# Shaping a nanobody against a fungal EF-hand domain protein

A binding site made of helix, strand and loop poses a mixed chemical problem. Its nonpolar surfaces need a close fit, while its charged groups and exposed backbone are already satisfied by water and must be compensated when a partner displaces it. Here that problem was set by an EF-hand domain-containing protein from Trametes, possibly a single domain of it, and the binder was a nanobody. All structures and binding outcomes were computed, not measured, and may be mistaken.

Target sequence: MSFYLKHRNFKVMASIFKISTGDRHSIRWEDFVHTMSALGFRYSTNKGSQRTFKPRRSELKPNFRCHEERQLDAYRQDVIAPKLTAHFGWTASSFKLKQ

Starting nanobody: QVQLVETGGGLVQPGGSLRLSCAASGFTFSSSWMGWARQVPGKGLEWVSYITSEDVMAYQDSVKGRFTISRDNAKSTVYLQMNSLKPEDTAVYYCATYDDSKKDDDGVLSWGQGTQVTVSS

Structure prediction before any mutation:
């Protein structure tokens, strides 16, 4: 699937997937959650720092789980990007800026 | 109760265009996820396109650039504009929404009756 996102949400994915050279920046957890919710995921808090992103059944994918971080710095983004790719098949080409 | 009614299907030559409409009722449309799926002969259902409550638009890669999803909240209607149609686009197209009336982890899809799209010379 290819997604067309408004600038606020596009910046998050552009940083995670390094869509262009100047796109990498630290991401607040709240902005990551907002972007996942805009993509149609349901967000739930679990015990401790564990968080669950539940795709609607229309995506036919299992739940994505990760630990909450106050900030997703470059290292944490480099960890989460391949997990998102393995889980959903997302790459830099999956995301476009909505005009 | 949720009702979805598709219109706009038909027979069209390759390269042609069709516009599908899905009139919705029985739920709060403006905050809803809306999608188009298709049943290709001999294959299972596949998602073609969807639009989220935040107006994120998603497209299957085989239709990207040819198909455009849109919604009109005032008319409670979602559209699929299909351009540059190919024989492989031949399918029954279904409109769908999530029924979020129960706040649990497993939203239930509601489906329309489907509309046939046939792309043939």

Residues are numbered sequentially along each chain, without an antibody numbering scheme. All replacements were in the binder, whose variable loops are CDR1, CDR2 and CDR3. The starting design had no reliably modelled position on the target.

## Round 1: Tyr50Ile/Asp100Tyr/Gly107Ala

Tyr50Ile/Asp100Tyr/Gly107Ala, spanning CDR2 and CDR3, made the modelled interaction weaker than that of the starting design. Neither molecule could be placed with confidence, so contacts offered no explanation.

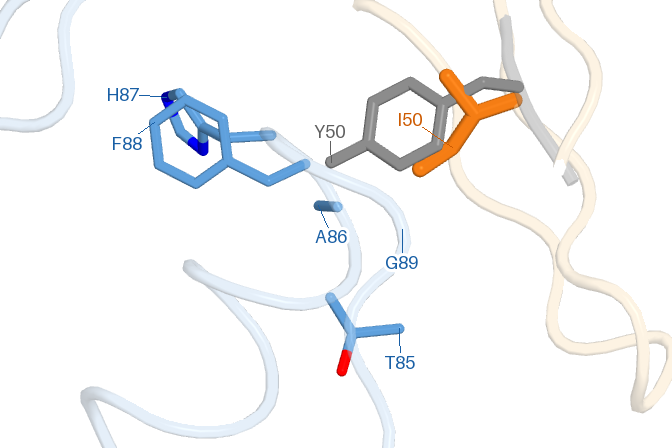
Tyr50Ile near target Thr85 to Gly89, with the old binder laid onto the new pose and, as in every close-up, the old side chain gray, the new one orange and target residues blue. Dashes in these pictures mark polar contacts in a single prediction; the text follows the consensus of the predictions, so the two can differ.

## Round 2: Glu54Leu

With Glu54Leu, predicted binding weakened. An acidic CDR2 side chain had become nonpolar, but the binding geometry remained too uncertain to interpret.

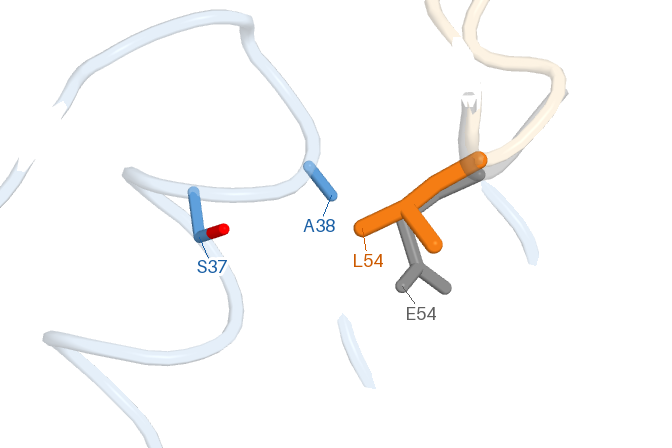
Glu54Leu beside target Ser37 and Ala38.

## Round 3: Tyr98Phe

Tyr98Phe weakened the computed interaction. It removed only a hydroxyl from a CDR3 ring, and no dependable structure showed why that mattered. The starting design was retained.

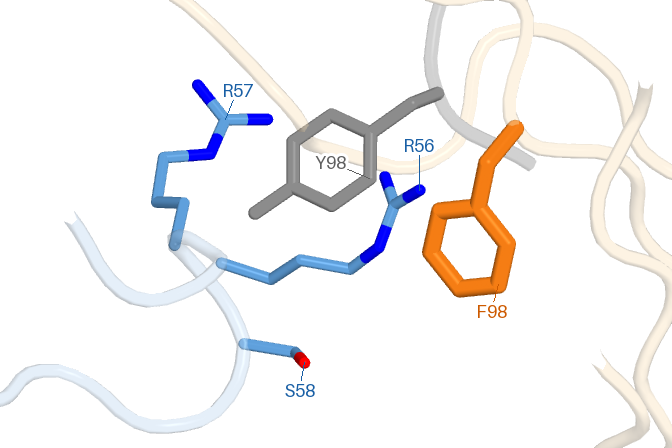
Tyr98Phe with target Arg56, Arg57 and Ser58.

## Round 4: Trp33Met/Met57Glu/Tyr98Val

Trp33Met/Met57Glu/Tyr98Val strengthened the modelled interaction and became the best design so far. The nanobody now had a well-defined position. Met33 in CDR1 lay against target Arg57, and Val98 in CDR3 against target Arg56. Glu57 in CDR2 formed a salt bridge with target Lys98, and its backbone hydrogen-bonded to that of target Tyr4.

Smaller side chains may have made room for the arginines while the new carboxylate complemented the lysine, but the individual contributions could not be separated.

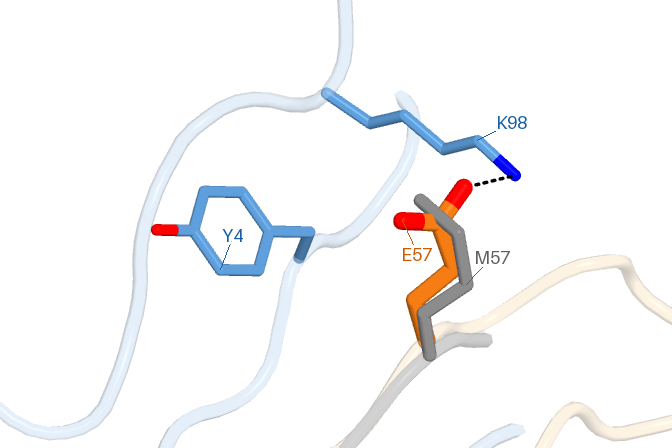
Met57Glu with target Tyr4 and Lys98.

## Round 5: Asp55Thr/Tyr59Arg/Asp104Ser

The predicted interaction became far weaker with Asp55Thr/Tyr59Arg/Asp104Ser. In CDR2, Asp55 had formed a salt bridge with target Lys6, and Tyr59 had rested on target Tyr4 while pairing its backbone with target Ser2. Asp104 in CDR3 had only grazed target Arg42. The variant had no reliable placement, perhaps because removing acids and adding an arginine suited this basic surface poorly.

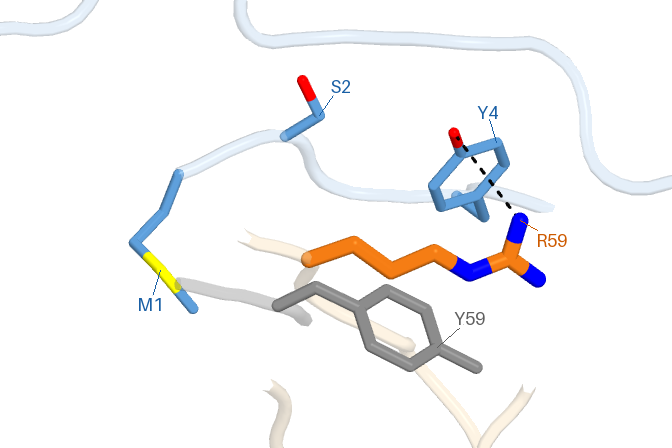
Tyr59Arg with target Met1, Ser2 and Tyr4.

## Round 6: Tyr50Gln

Tyr50Gln alone left the modelled interaction much weaker. The CDR2 tyrosine had packed against target Met1 and Arg57 and hydrogen-bonded to the backbone of target Leu39. With glutamine, the complex was no longer well defined. The neutral amide apparently offered too little in exchange for the ring's contacts.

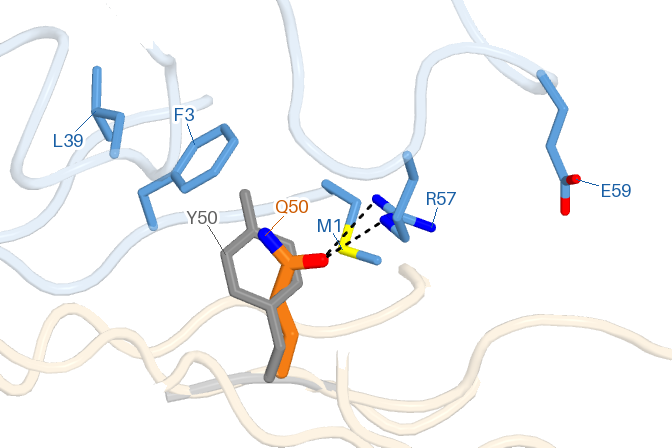
Tyr50Gln among target Met1, Phe3, Leu39, Arg57 and Glu59.

## Round 7: Tyr59Gln/Val98Asp/Asp100Gln

After Tyr59Gln/Val98Asp/Asp100Gln, predicted binding was essentially unchanged, and the variant was not carried forward. Binder Gln59 kept the backbone bond to target Ser2 but lost the packing on target Tyr4. In CDR3, Asp98 gained a salt bridge to target Arg56, while Gln100 gave up bridges to target Arg42 and Arg56 for packing and a backbone hydrogen bond with the latter. Gains and losses may have cancelled.

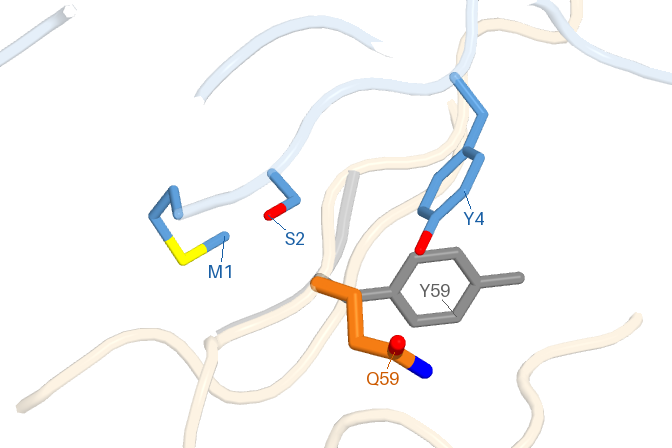
Tyr59Gln with target Met1, Ser2 and Tyr4.

## Round 8: Tyr50Asp

Tyr50Asp made the modelled interaction stronger and was carried forward. Aspartate gave up tyrosine's contacts with target Met1 and Leu39, but stayed against target Arg57 and added a salt bridge to it. In the binder's framework, Trp47 shifted its packing from target Arg57 to Met1, and binder Asp61 hydrogen-bonded to that methionine's backbone.

Glutamine had also removed the ring, with the opposite result, suggesting that charge pairing was what made the exchange worthwhile.

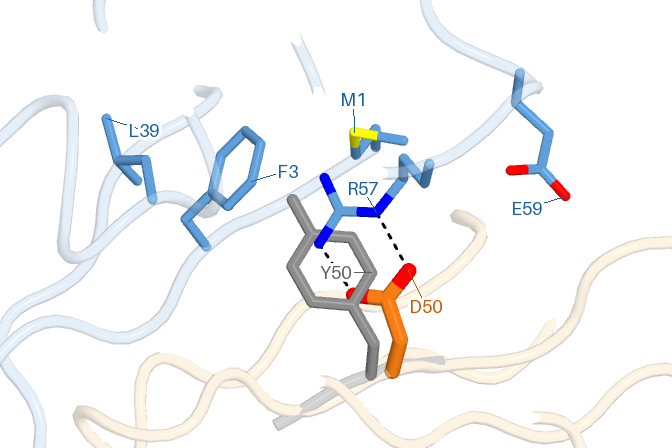
Tyr50Asp among target Met1, Phe3, Leu39, Arg57 and Glu59.

## Round 9: Tyr59Val/Asp106Pro

Tyr59Val/Asp106Pro gave a weaker computed interaction. Binder Val59 preserved the backbone bond to target Ser2 but no longer reached target Tyr4, which binder Glu57 now touched. In CDR3, Pro106 lay against target Lys54 and Arg56 without aspartate's salt bridge to the lysine. Binder Thr52 and Asp105 also lost contacts with target Leu39 and Arg42, respectively. The new packing may not have covered these losses.

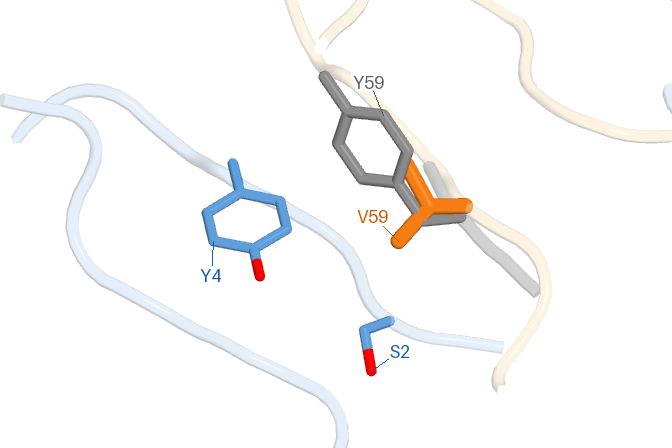
Tyr59Val with target Ser2 and Tyr4.

## Round 10: Glu54Tyr/Lys103Glu/Asp106Pro

The modelled interaction grew stronger with Glu54Tyr/Lys103Glu/Asp106Pro, which became the best design so far. Where Glu54 in CDR2 had touched only target Ala38, tyrosine spread across His34, Ser37 and Ala38 of the target helix. In CDR3, Lys103 had hardly reached target Arg42, whereas Glu103 made a backbone hydrogen bond to target Lys54. Binder Pro106 again traded a salt bridge for packing.

Since that proline had also appeared in the weaker round 9 variant, broader helix coverage or reduced positive charge seemed likelier explanations, although neither was isolated.

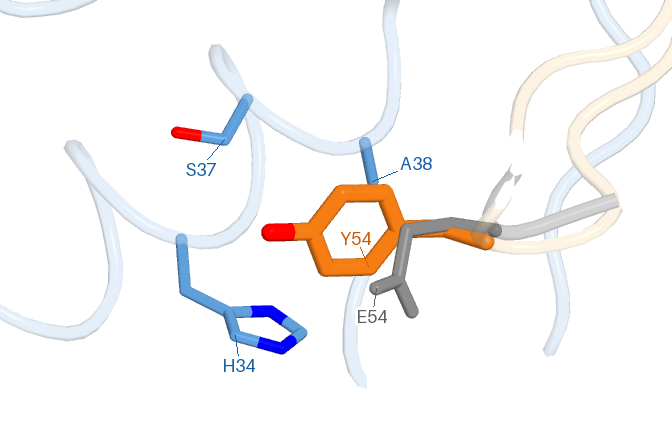
Glu54Tyr with target His34, Ser37 and Ala38.

## Round 11: Tyr54Lys/Asp55Gln/Tyr59Leu

Tyr54Lys/Asp55Gln/Tyr59Leu sharply weakened predicted binding. The CDR2 tyrosines had covered the target helix and target Tyr4, and binder Asp55 had made a backbone hydrogen bond to target Lys98. No trustworthy arrangement remained afterwards. Lost aromatic surface and a more positive loop were both plausible causes.

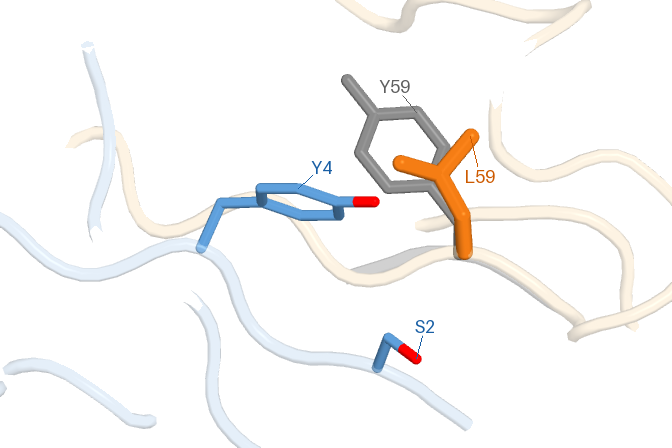
Tyr59Leu with target Ser2 and Tyr4.

## Round 12: Met33Ile/Asp104Tyr/Pro106Leu

With Met33Ile/Asp104Tyr/Pro106Leu, the modelled interaction weakened. Binder Met33 had spanned target Arg56 and Arg57, but the branched isoleucine reached only Arg56. In CDR3, position 104 lost a hydrogen bond to target Asn63, and position 106 lost its packing on target Lys54 and Arg56. Neither larger side chain found a lasting partner, so the added bulk seemed to contribute little.

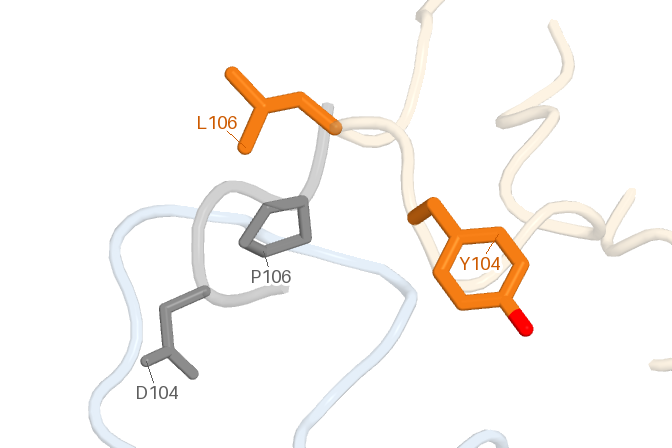
Pro106Leu and Asp104Tyr, with the old binder laid onto the new pose and no target residue near enough to be drawn.

## Round 13: Tyr59Val/Asp100Glu

Tyr59Val/Asp100Glu strengthened the predicted interaction, and both replacements were kept. Binder Val59 retained the backbone bond to target Ser2, binder Glu57 took over packing on target Tyr4, and framework Lys64 settled against target Ser2, though close to the like charge of target Lys96. Glu100 in CDR3 only brushed target Arg56, losing aspartate's salt bridge to it and a backbone hydrogen bond to target Arg42.

These contacts did not readily explain the gain. Val59 had now appeared in both a weaker and a stronger variant, a reason to judge replacements in context.

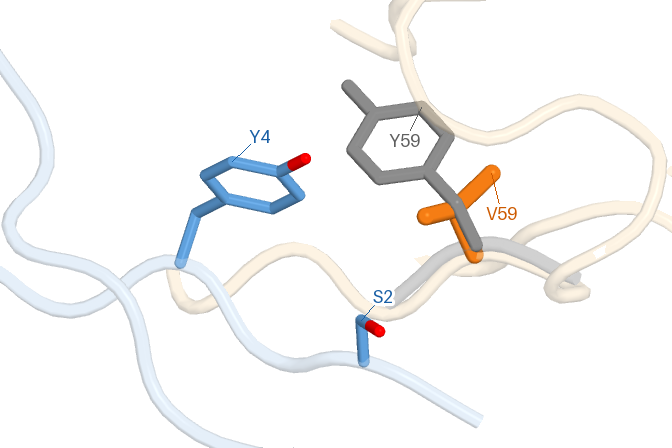
Tyr59Val beside target Ser2 and Tyr4.

## Round 14: Glu57Arg/Asp99Asn/Pro106Gly

A far weaker modelled interaction followed Glu57Arg/Asp99Asn/Pro106Gly. The binder's new arginine kept the backbone bond and packing with target Tyr4 but lost the salt bridge to target Lys98. In CDR3, Asn99 lost a marginal contact with target Arg56, and Gly106 only skimmed that arginine where proline had packed. Charge reversal was a likely contributor, possibly alongside a more flexible CDR3.

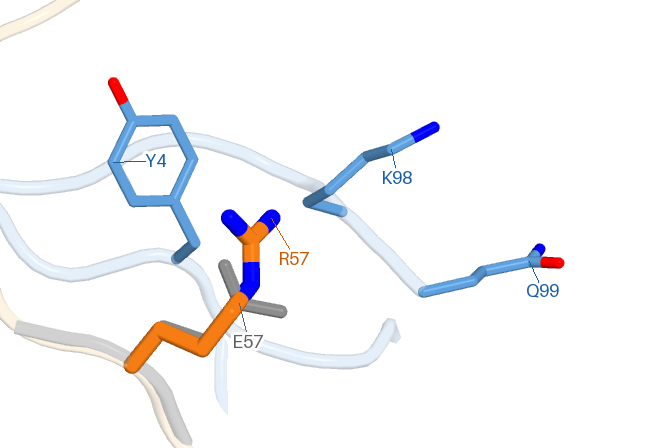
Glu57Arg with target Tyr4, Lys98 and Gln99.

## Round 15: Ser31Lys/Met33Leu

Ser31Lys/Met33Leu, both in CDR1, made computed binding much weaker. Leucine kept methionine's contact with target Arg57 but not with Arg56, and binder Asp50 now sat near the similarly charged target Glu59. Binder position 31 had no persistent target contact before or after, leaving its role unclear.

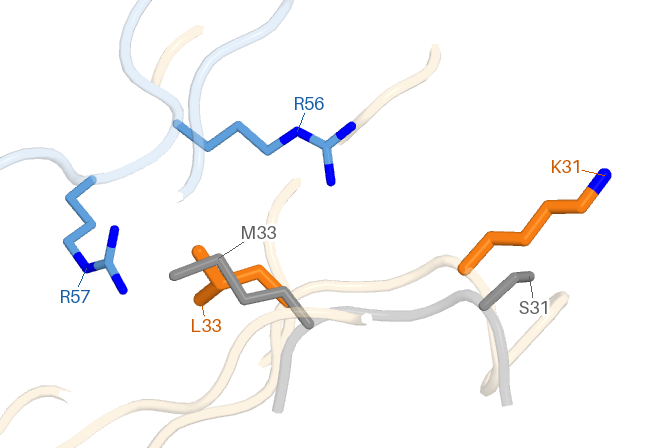
Met33Leu and Ser31Lys with target Arg56 and Arg57.

## Round 16: Ser31Lys/Glu100Asp/Asp104Asn

The modelled interaction weakened greatly with Ser31Lys/Glu100Asp/Asp104Asn. Binder Asp100 regained its salt bridge to target Arg56, while binder Lys31 found no steady partner. In CDR3, Asn104 grazed target Lys54, where aspartate had also grazed target Arg42. Direct contacts did not account for so large a loss, although increased positive charge might have.

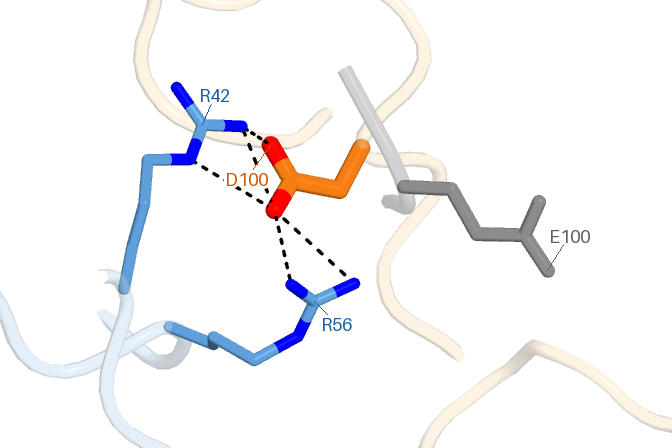
Glu100Asp with target Arg42 and Arg56.

## Round 17: Met33Leu

On its own, Met33Leu weakened the predicted interaction. Packing on target Arg56 again disappeared, and binder Asp50 again approached target Glu59. Methionine's flexible, unbranched chain seemed able to span neighbouring arginines in a way that neither leucine nor isoleucine could. The loss was smaller than in round 15, implying that Ser31Lys had added a cost there.

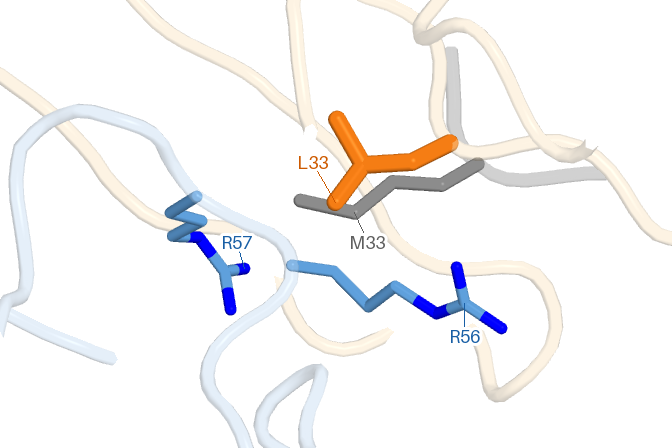
Met33Leu with target Arg56 and Arg57.

## Round 18: Asp50Gly/Asp55Glu/Ala58Pro

Asp50Gly/Asp55Glu/Ala58Pro left the modelled interaction far weaker. The original CDR2 residues had supplied, in order, the salt bridge to target Arg57, a backbone hydrogen bond to target Lys98 and packing on target Phe3. The variant could not be placed reliably. Glycine removed a carboxylate, and proline may have distorted the segment paired with the target strand, but neither was tested alone.

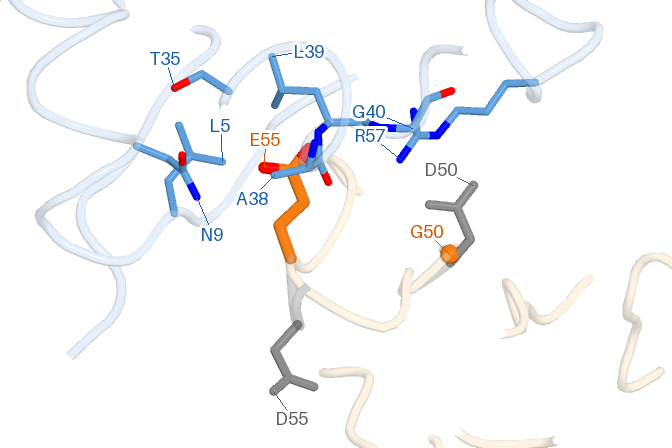
Asp55Glu and Asp50Gly, with the variant laid onto the earlier design's pose near target residues including Leu5, Asn9, Leu39 and Arg57.

## Round 19: Ser31Lys/Glu100Asp

Predicted binding was weaker with Ser31Lys/Glu100Asp than in the best design so far. Binder Asp100 replaced a glancing contact with a salt bridge to target Arg56, and binder Lys31 remained unengaged, so contacts did not explain the decline. It was milder than in round 16, suggesting that Asp104Asn had been costly there, perhaps through lost long-range attraction.

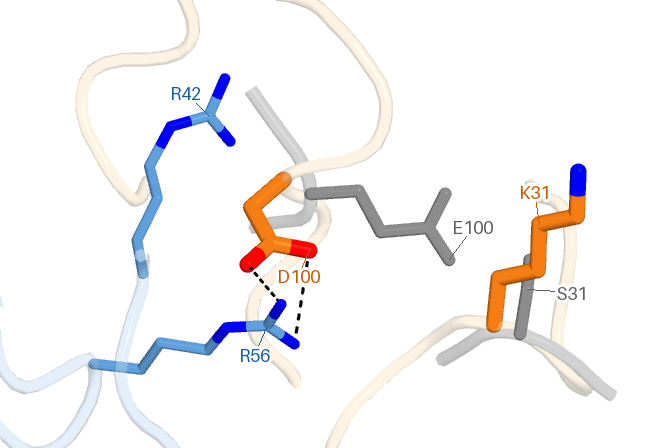
Glu100Asp and Ser31Lys with target Arg42 and Arg56.

## What this target wants from a binder

The best design overall came from round 13 and combined the replacements of rounds 4, 8, 10 and 13. Its interface was confidently modelled, and its predicted interaction was far stronger than at the start.

Final nanobody: QVQLVETGGGLVQPGGSLRLSCAASGFTFSSSMMGWARQVPGKGLEWVSDITSYDVEAVQDSVKGRFTISRDNAKSTVYLQMNSLKPEDTAVYYCATVDESKEDDPGVLSWGQGTQVTVSS

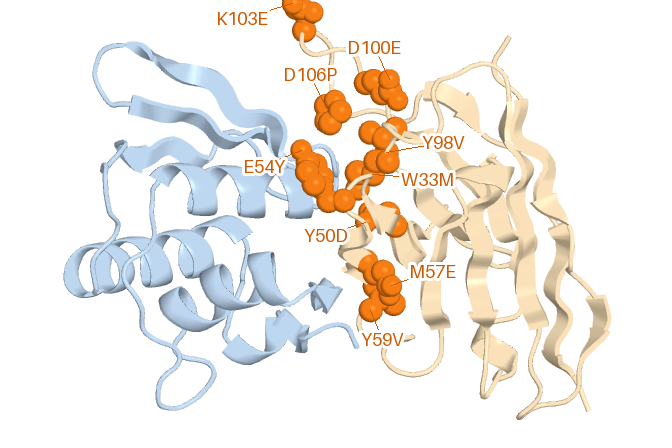
The whole final complex, with the target pale blue, the binder pale orange and side chains that differ from the start as orange spheres.

The predictions favored an interface carried mainly by CDR2. Binder positions 57 and 59 paired their backbones with target Tyr4 and Ser2, and valine sufficed at 59 in the final context. Carboxylates suited binder positions 50 and 57, opposite target Arg57 and Lys98, with the clearest evidence for Asp50. Binder Tyr54 covered the target helix, while binder Val56 and Ala58 supplied compact nonpolar packing. In CDR1, flexible Met33 was preferred for reaching both target Arg56 and Arg57. CDR3 made lighter contact, and adding a salt bridge there did not guarantee a predicted gain.

The predictions disfavored branched side chains at binder position 33, glutamine at 50, lysine at 31 and loss of the acid at 104. Combined replacements also cautioned against proline within the paired CDR2 segment and against making the loops more positive, even at positions that scarcely touched the target.